Computed mutations in a nanobody against a bacterial LysR family transcriptional regulator

The target is a LysR family transcriptional regulator from Bacteria, possibly one domain of it: MYSRQIEVFVKVVEQKSFSKAAEELFISSTAIMKQINSLEDQVGVTLLNRSNKGVSLTPAGKSFYEDAKEIIKLSNQAIQRAKNIMSG
The binder is a nanobody, and its starting sequence is: QVQLQESGGGSVQAGGSLKLSCAASGRDLVIADMGWFRQAPGQDREFVATISLAGTTKYADSVKGRFTISRDNAKNTGYLQMNSLKPEDTAVYYCAASLYIGDREEDDYEYWGQGTQVTVSS

Predicted starting complex, target first:
């Protein structure tokens, strides 16, 4: 339905911290960065700016964040509806 | 490069309400966190409320239940609804913003507005 990389990206934005996102997802901060880099390659645009001052969202990153939340939400709803049909 | 403009301040009697706005402007602007702070004469600036891009809020204990922070990400504008105002809420209220993802201490905001006066009379 959606890639782990999208989930990682959303978690980083919501936790406002690579280290908190890494802790919550039980992976290293280096792994977080690799997954976000891979996501950016797949999407074809930069989603995060990285500098000595910190990490910020690009305009594309903000737009993608809002859409990524809806993708996750719709995916979870689709799974739940499928389960409900078979249980009921 | 980010400019913050507060509005909506003024004078009100105790028990009244005010809604503050903070309009952010700048090229290719993406604000991660917005916050409100206040400073009464002779006091240190104090935290009032913050809201993340995800909508997560935090409030000072002194304003919980009375103040509500919100934001409109499309307009890059933050709001502070202040209800049940008390004379001790009298202060200059400052909007603050950060572009960077990360934990925020009260002084970690990069951009600050010039402030708007809120005066609450008995």
């Amino acid at each position: 339905m959606y890639s782990r990389q999208i989930e990682v990206f959303v978690k980083v934005v919501e936790q406002k911290s690579f280290s908190k996102a890494a802790e919550e997802l039980f992976i290293s901060s280096t792994a977080i960065m690799k997954q976000i880099n891979s996501l950016e390659d797949q999407v074809g645009v930069t989603l995060l700016n990285r500098s000595n001052k910190g990490v910020s969202l690009t305009p594309a990153g903000k737009s993608f964040y809002e859409d990524a939340k809806e993708i996750i939400k719709l995916s979870n709803q689709a799974i739940q509806r499928a389960k409900n049909i078979m249980s009921g | 490069q980010v400019q913050l403009q507060e509005s909506g301040g003024g004078s009100v009697q105790a028990g009244g309400s005010l809604k503050l706005s903070c309009a952010a402007s700048g090229r290719d602007l993406v604000i991660a966190d917005m916050g409100w702070f206040r400073q009464a004469p002779g006091q240190d600036r104090e935290f009032v409320a913050t809201i993340s891009l995800a909508g997560t809020t935090k409030y000072a204990d002194s304003v919980k239940g009375r103040f509500t922070i919100s934001r409109d990400n499309a307009k890059n504008t933050g709001y502070l609804q202040m209800n049940s105002l008390k004379p001790e809420d009298t202060a200059v209220y400052y909007c603050a913003a950060s572009l960077y993802i990360g934990d925020r201490e009260e002084d970690d905001y990069e951009y600050w507005g010039q402030g708007t006066q809120v005066t609450v009379s008995s």
The complexes and the changes in binding described here are all computed; none has been measured.

The first mutant, V30I/D103I, is built on the starting design, which serves as the template. Residues are numbered sequentially along each chain. V30, in CDR1, packs against the target's L57, P59 and K62. D103, in CDR3, forms a salt bridge with the target's K20 and a backbone-to-backbone hydrogen bond with K16. The double mutation is predicted to impair binding, and the template stays as it is. The model finds no reliable placement for either isoleucine. A likely contributor is the loss of the acidic group that faced K20, since isoleucine cannot form a salt bridge.

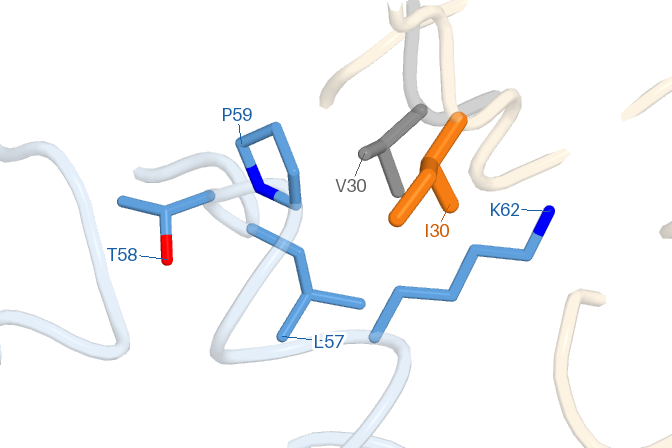
V30I laid onto the template's pose, with the old side chain in gray, the new one in orange and the target's L57, T58, P59 and K62 in blue. Dashes in these pictures mark polar contacts in a single prediction; some don't hold up in repeat predictions, and the text doesn't count them.

The mutant L53G/Y100L changes two loops of the same template. L53, in CDR2, packs on the target's Y65, while Y100, in CDR3, lies against K53, G54 and S56 of the target. This pair, too, is predicted to impair binding, so the template is kept. Neither new residue has a dependable modelled contact. Both mutations remove bulk, glycine the whole side chain and leucine the aromatic ring, which probably leaves less surface to pack on the target.

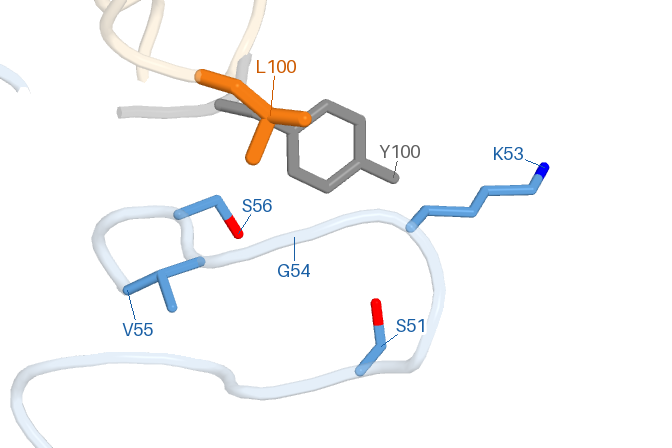
Y100L laid onto the template's pose, near the target's S51, K53, G54, V55 and S56.

L53V/Y100E revisits both positions. The template's L53 still packs on the target's Y65, and its Y100 on K53, G54 and S56. Valine keeps position 53 apolar but shorter; glutamate brings a negative charge close to the target's K53. Binding is predicted to be impaired relative to the template, which is retained, and the pose is again uncertain. An opposite charge near K53 apparently does not make up for the lost tyrosine ring and the shorter residue 53, though the pair cannot be separated.

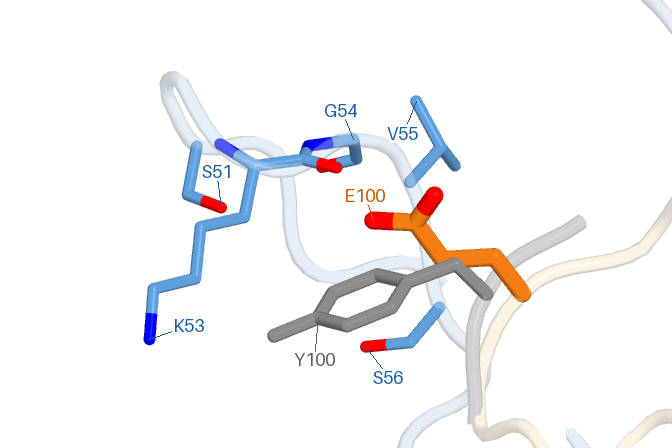
Y100E laid onto the template's pose, near the target's S51, K53, G54, V55 and S56.

In A54V/D103R, the CDR2 residue A54 starts out packed on the target's E14, and D103 has its salt bridge with K20 and backbone hydrogen bond with K16. The mutations enlarge the first side chain and reverse the charge of the second. The mutant is predicted to impair binding, and the template does not change. No trustworthy contacts can be assigned to V54 or R103. Charge offers a plausible reason: arginine at 103 would place a positive group near the target's own positive K16 and K20.

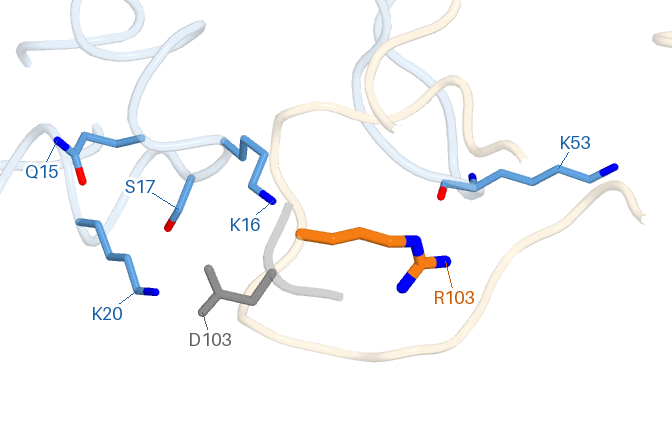
D103R laid onto the template's pose, near the target's Q15, K16, S17, K20 and K53.

A54G/E110D takes position 54 the other way, removing the small side chain that packs on the target's E14. E110, in CDR3, has no steady contact with the target, and aspartate there keeps the negative charge. Predicted binding is about the same as the template's, so the template carries on. The model does not settle how G54 or D110 sits. Both changes are small, which may be why little is seen to shift.

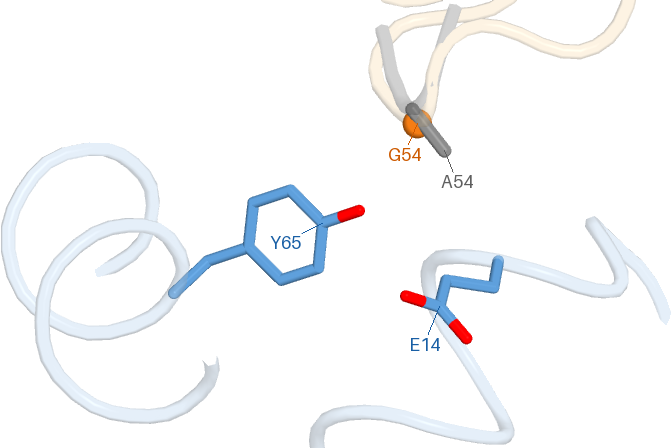
A54G, near the target's E14 and Y65.

D33E/Y100E pairs a CDR1 mutation with one in CDR3. D33 forms a salt bridge with the target's K16, and Y100 packs on K53, G54 and S56. Glutamate at 33 preserves the charge on a longer side chain, while glutamate at 100 replaces an aromatic ring with an acid. Relative to the template, the mutant is predicted to impair binding; it is set aside, without a confident interface to examine. The lost ring is a reasonable suspect, but the longer acid at 33 may also contribute.

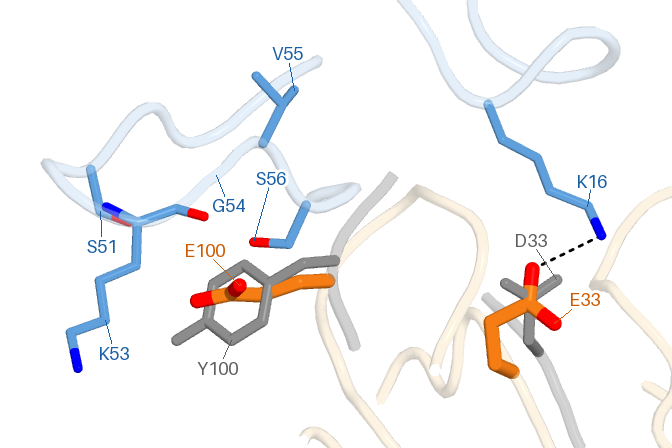
Y100E and D33E, near the target's K16, S51, K53, G54, V55 and S56.

V30F/Y100F puts phenylalanine at both positions. V30 packs on the target's L57, P59 and K62; Y100 packs on K53, G54 and S56. The first mutation adds an aromatic ring, and the second keeps the ring but drops its hydroxyl. The prediction is impaired binding, with the template unchanged and no firm contacts for either phenylalanine. The larger side chain at 30 may fit poorly, or the tyrosine hydroxyl may matter; this mutant cannot tell the two apart.

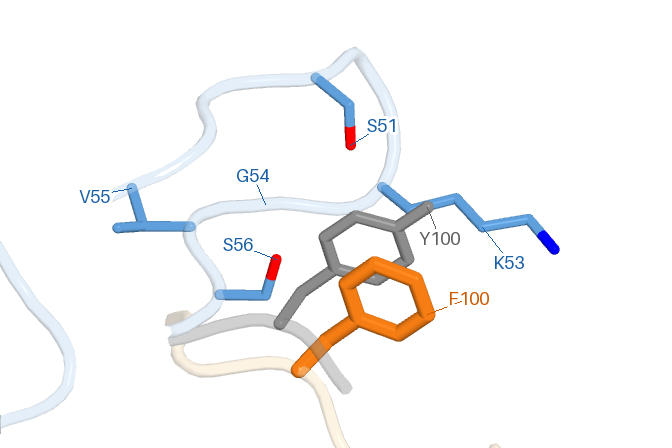
Y100F, near the target's S51, K53, G54, V55 and S56.

D28N/L53N introduces two asparagines. D28, in CDR1, packs on the target's P59, and L53, in CDR2, packs on Y65. The first mutation removes a charge at nearly constant size; the second turns an apolar side chain polar. Together they are predicted to impair binding, and the template stands. Neither asparagine is placed with confidence. Polar asparagine is probably a weaker packing partner than leucine for the aromatic Y65.

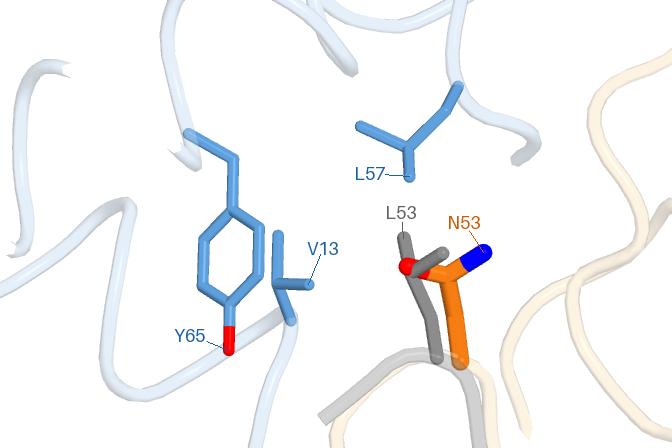
L53N, near the target's V13, L57 and Y65.

D28N/V30A keeps the asparagine at 28 and trims position 30 instead. In the template, D28 packs on the target's P59, and V30 on L57, P59 and K62. This mutant is predicted to bind about as well as the template, which is not replaced. Here the contacts can be read: N28 still packs on P59, and A30 still reaches L57 and K62 but no longer P59. Elsewhere, L53 gains packing on K62, N73 a hydrogen bond to E66, and N76 one to K62. These gains may offset the smaller side chain at 30.

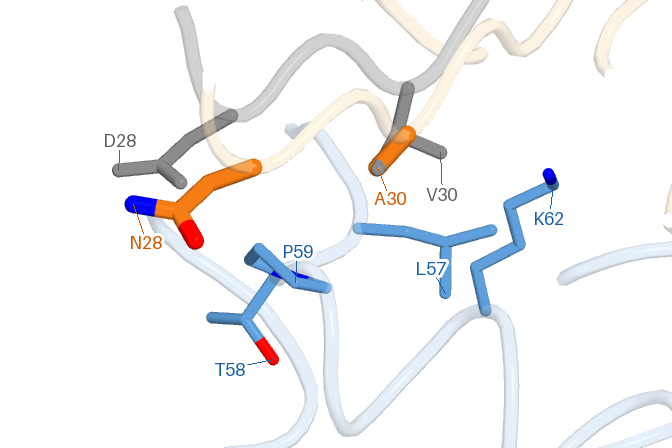
V30A and D28N, near the target's L57, T58, P59 and K62.

In D33Q/L53M, D33 loses the charge that pairs with the target's K16, and L53, which packs on Y65, becomes a longer, flexible and still apolar methionine. The mutant is predicted to impair binding, so the template remains in use. No settled pose emerges for Q33 or M53. Neutral glutamine cannot form the salt bridge with K16, which is a likely part of the cost, though methionine's share is unknown.

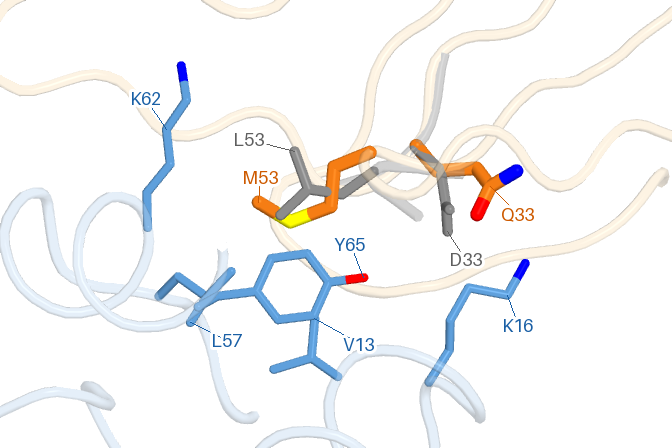
L53M and D33Q laid onto the template's pose, near the target's V13, K16, L57, K62 and Y65.

V30L/D103W enlarges two side chains. V30 packs on the target's L57, P59 and K62, and D103 holds its salt bridge with K20 and backbone hydrogen bond with K16. Against the template, binding is predicted to be impaired, and nothing is carried forward. The model gives no dependable position for L30 or W103. As with D103I, the replacement at 103 is uncharged and cannot pair with K20, which may explain part of the result.

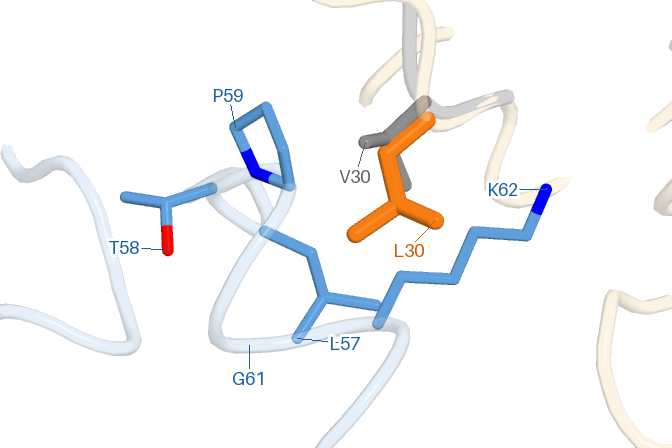
V30L laid onto the template's pose, near the target's L57, T58, P59, G61 and K62.

L99S/G102Q alters two neighboring parts of CDR3. L99 only grazes the target's V55, S56 and L57, while G102 has a backbone-to-backbone hydrogen bond with K16. Serine is smaller and more polar than leucine; glutamine adds a side chain where there was none. Predicted binding is essentially level with the template, which is kept. With no confident placement of S99 or Q102, the contacts do not explain why the change is tolerated.

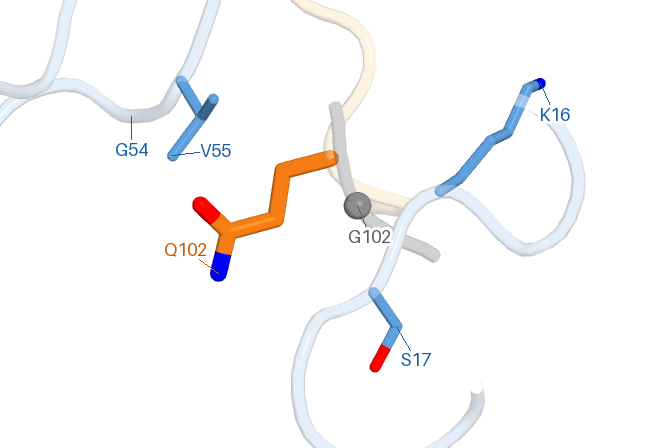
G102Q, near the target's K16, S17, G54 and V55.

A32I/D107R affects two residues, A32 in CDR1 and D107 in CDR3, that have no steady contact with the target. The mutations add apolar bulk at 32 and reverse the charge at 107. The mutant is predicted to improve binding strongly, and it becomes the new template. I32 now packs on the target's K16 and L57, whereas R107 still has no steady contact. I101 trades packing on V55 for V12 and F18, and D103 gives up its salt bridge with K20 for a hydrogen bond to S17. The added apolar surface at 32 plausibly helps, but the effect of R107 is not isolated.

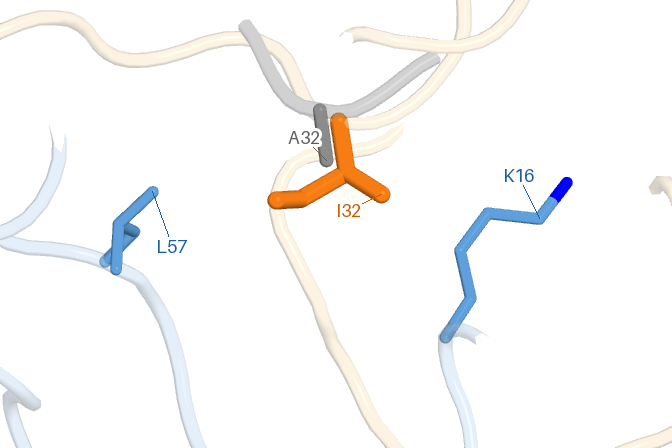
A32I, near the target's K16 and L57.

D103F/E105G is built on this new template. D103 now packs on the target's S19 and hydrogen-bonds to S17 and S19, including the backbone of S19; E105 has no steady target contact. The mutant is predicted to improve binding further, by a plain rather than a large margin, and both mutations are carried forward. F103 packs on F18 and V55, and its backbone hydrogen-bonds with S17 and S19. G105 comes only marginally near K16, S17, S19 and K20. I101 gains packing on S17, G102 a backbone-to-backbone hydrogen bond with F18, and R104 a backbone hydrogen bond to S19. An aromatic side chain likely suits apolar F18 and V55 better than an acid does, although the share due to G105 is unknown.

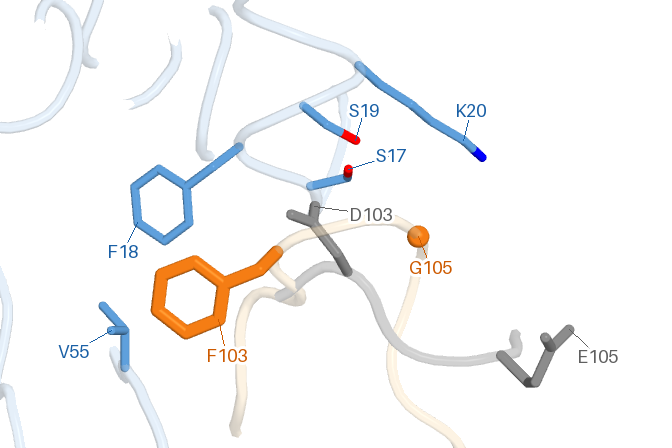
D103F and E105G, near the target's S17, F18, S19, K20 and V55.

L99R/G102E tests charged side chains in the updated template. L99 lightly touches the target's V55, S56 and L57, and G102 has backbone-to-backbone hydrogen bonds with K16 and F18. Binding is predicted to be strongly impaired, and the template holds. Yet several contacts appear: R99 packs on S56; E102 packs on S17 and F18, hydrogen-bonds to the backbone of F18 and pairs backbone to backbone with V55; A54 packs on E14; and R104 both packs on K53 and bonds to it through the backbone. In exchange, I101 loses S17, and F103 loses its backbone hydrogen bonds with S19. Losing those bonds may be part of the cost, but the contacts do not fully account for so large a drop.

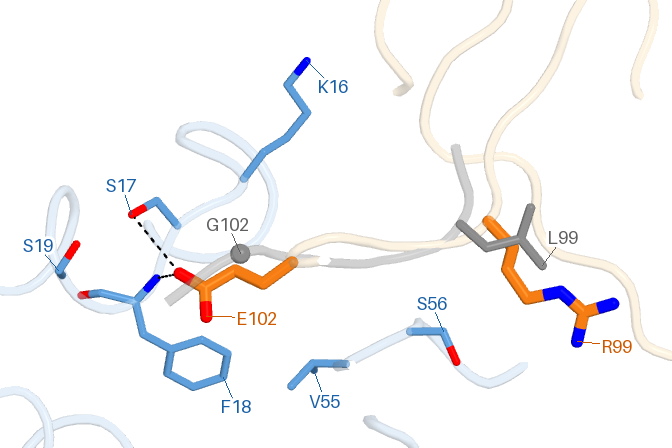
G102E and L99R, near the target's K16, S17, F18, S19, V55 and S56.

F103D/G105D puts acids at two CDR3 positions. F103 packs on the target's F18 and V55 and has backbone hydrogen bonds with S17 and S19; G105 makes only slight contact with K16, S17, S19 and K20. The mutant is predicted to impair binding strongly, leaving the template in place, and its interface cannot be modelled with confidence. Replacing phenylalanine with a charged, smaller residue probably sacrifices the apolar packing, while the effect of D105 remains unresolved.

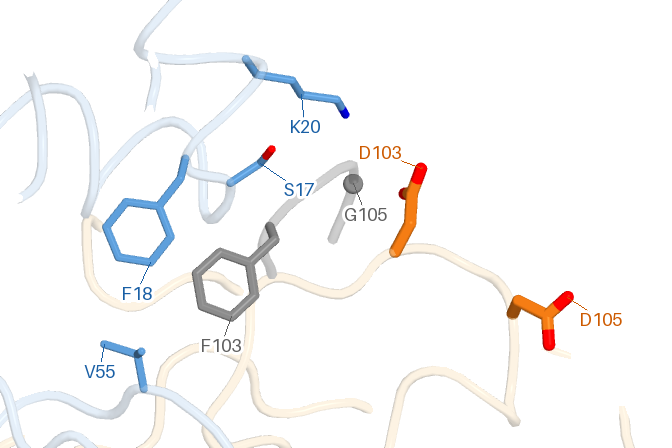
F103D and G105D laid onto the template's pose, near the target's S17, F18, K20 and V55.

F103E/R107S again replaces the phenylalanine that packs on the target's F18 and V55. It also removes R107, whose side chain in this template hydrogen-bonds to the backbone of K53. Binding is predicted to be impaired, and the template is retained. E103 keeps the backbone hydrogen bonds with S17 and S19 but not the packing on F18 and V55. S107 merely brushes K16. A54 gains packing on E14, while R104 loses its backbone hydrogen bond to S19 and E106 its salt bridge with K16. Lost apolar packing at 103 is a likely contributor, alongside the changes around 106 and 107.

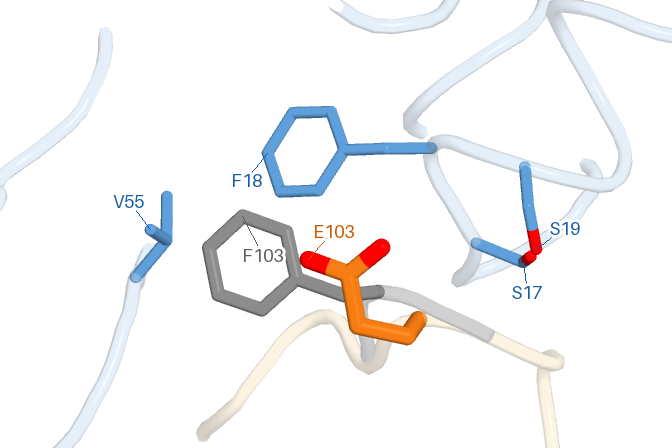
F103E, near the target's S17, F18, S19 and V55.

The best design overall is therefore the template carrying A32I, D103F, E105G and D107R: QVQLQESGGGSVQAGGSLKLSCAASGRDLVIIDMGWFRQAPGQDREFVATISLAGTTKYADSVKGRFTISRDNAKNTGYLQMNSLKPEDTAVYYCAASLYIGFRGERDYEYWGQGTQVTVSS
It is predicted to bind far better than the starting design, with moderate confidence in the modelled interface.

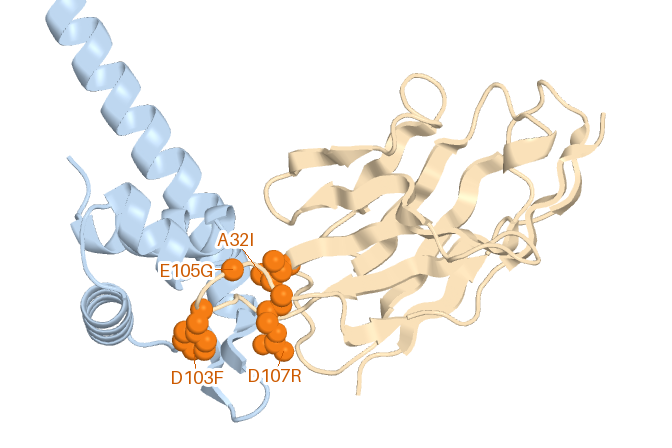
The whole final complex, with the target in pale blue, the binder in pale orange and the side chains that differ from the start as orange spheres.

Taken together, the predictions favor a binder that combines apolar packing with well-placed acids. CDR3 carries much of the interface. At 103, phenylalanine packs on the target's F18 and V55, and both acids tried in its place fare worse. That preference may depend on context: isoleucine and tryptophan at 103 did not help in the starting design, where each came with a change at V30. Position 101 offers apolar packing on V12 and F18. Tyrosine is favored at 100, beside K53, G54 and S56, since leucine, phenylalanine and glutamate all appear in weaker mutants, though always with a second mutation.

In CDR1, isoleucine at 32 adds packing on K16 and L57, and a modest apolar residue suits 30: alanine is tolerated alongside D28N, while the mutants with larger side chains are weaker. Aspartate at 33 is worth keeping for its salt bridge with K16, as both the glutamate and glutamine mutants do worse. In CDR2, leucine at 53 is the safest choice against Y65; glycine, valine, asparagine and methionine all occur in weaker pairs.

The target's K16 and K20 favor nearby acids, such as D33 and E106 in the final design, and arginine at 103 is best avoided. Arginine at 107 is different: it belongs to the best design and can hydrogen-bond to the backbone of K53, though its own contribution is never isolated. Finally, the predictions advise against charged side chains at 99 and 102 together, and against acids at 103 and 105 together. New contacts alone are no guarantee of stronger predicted binding.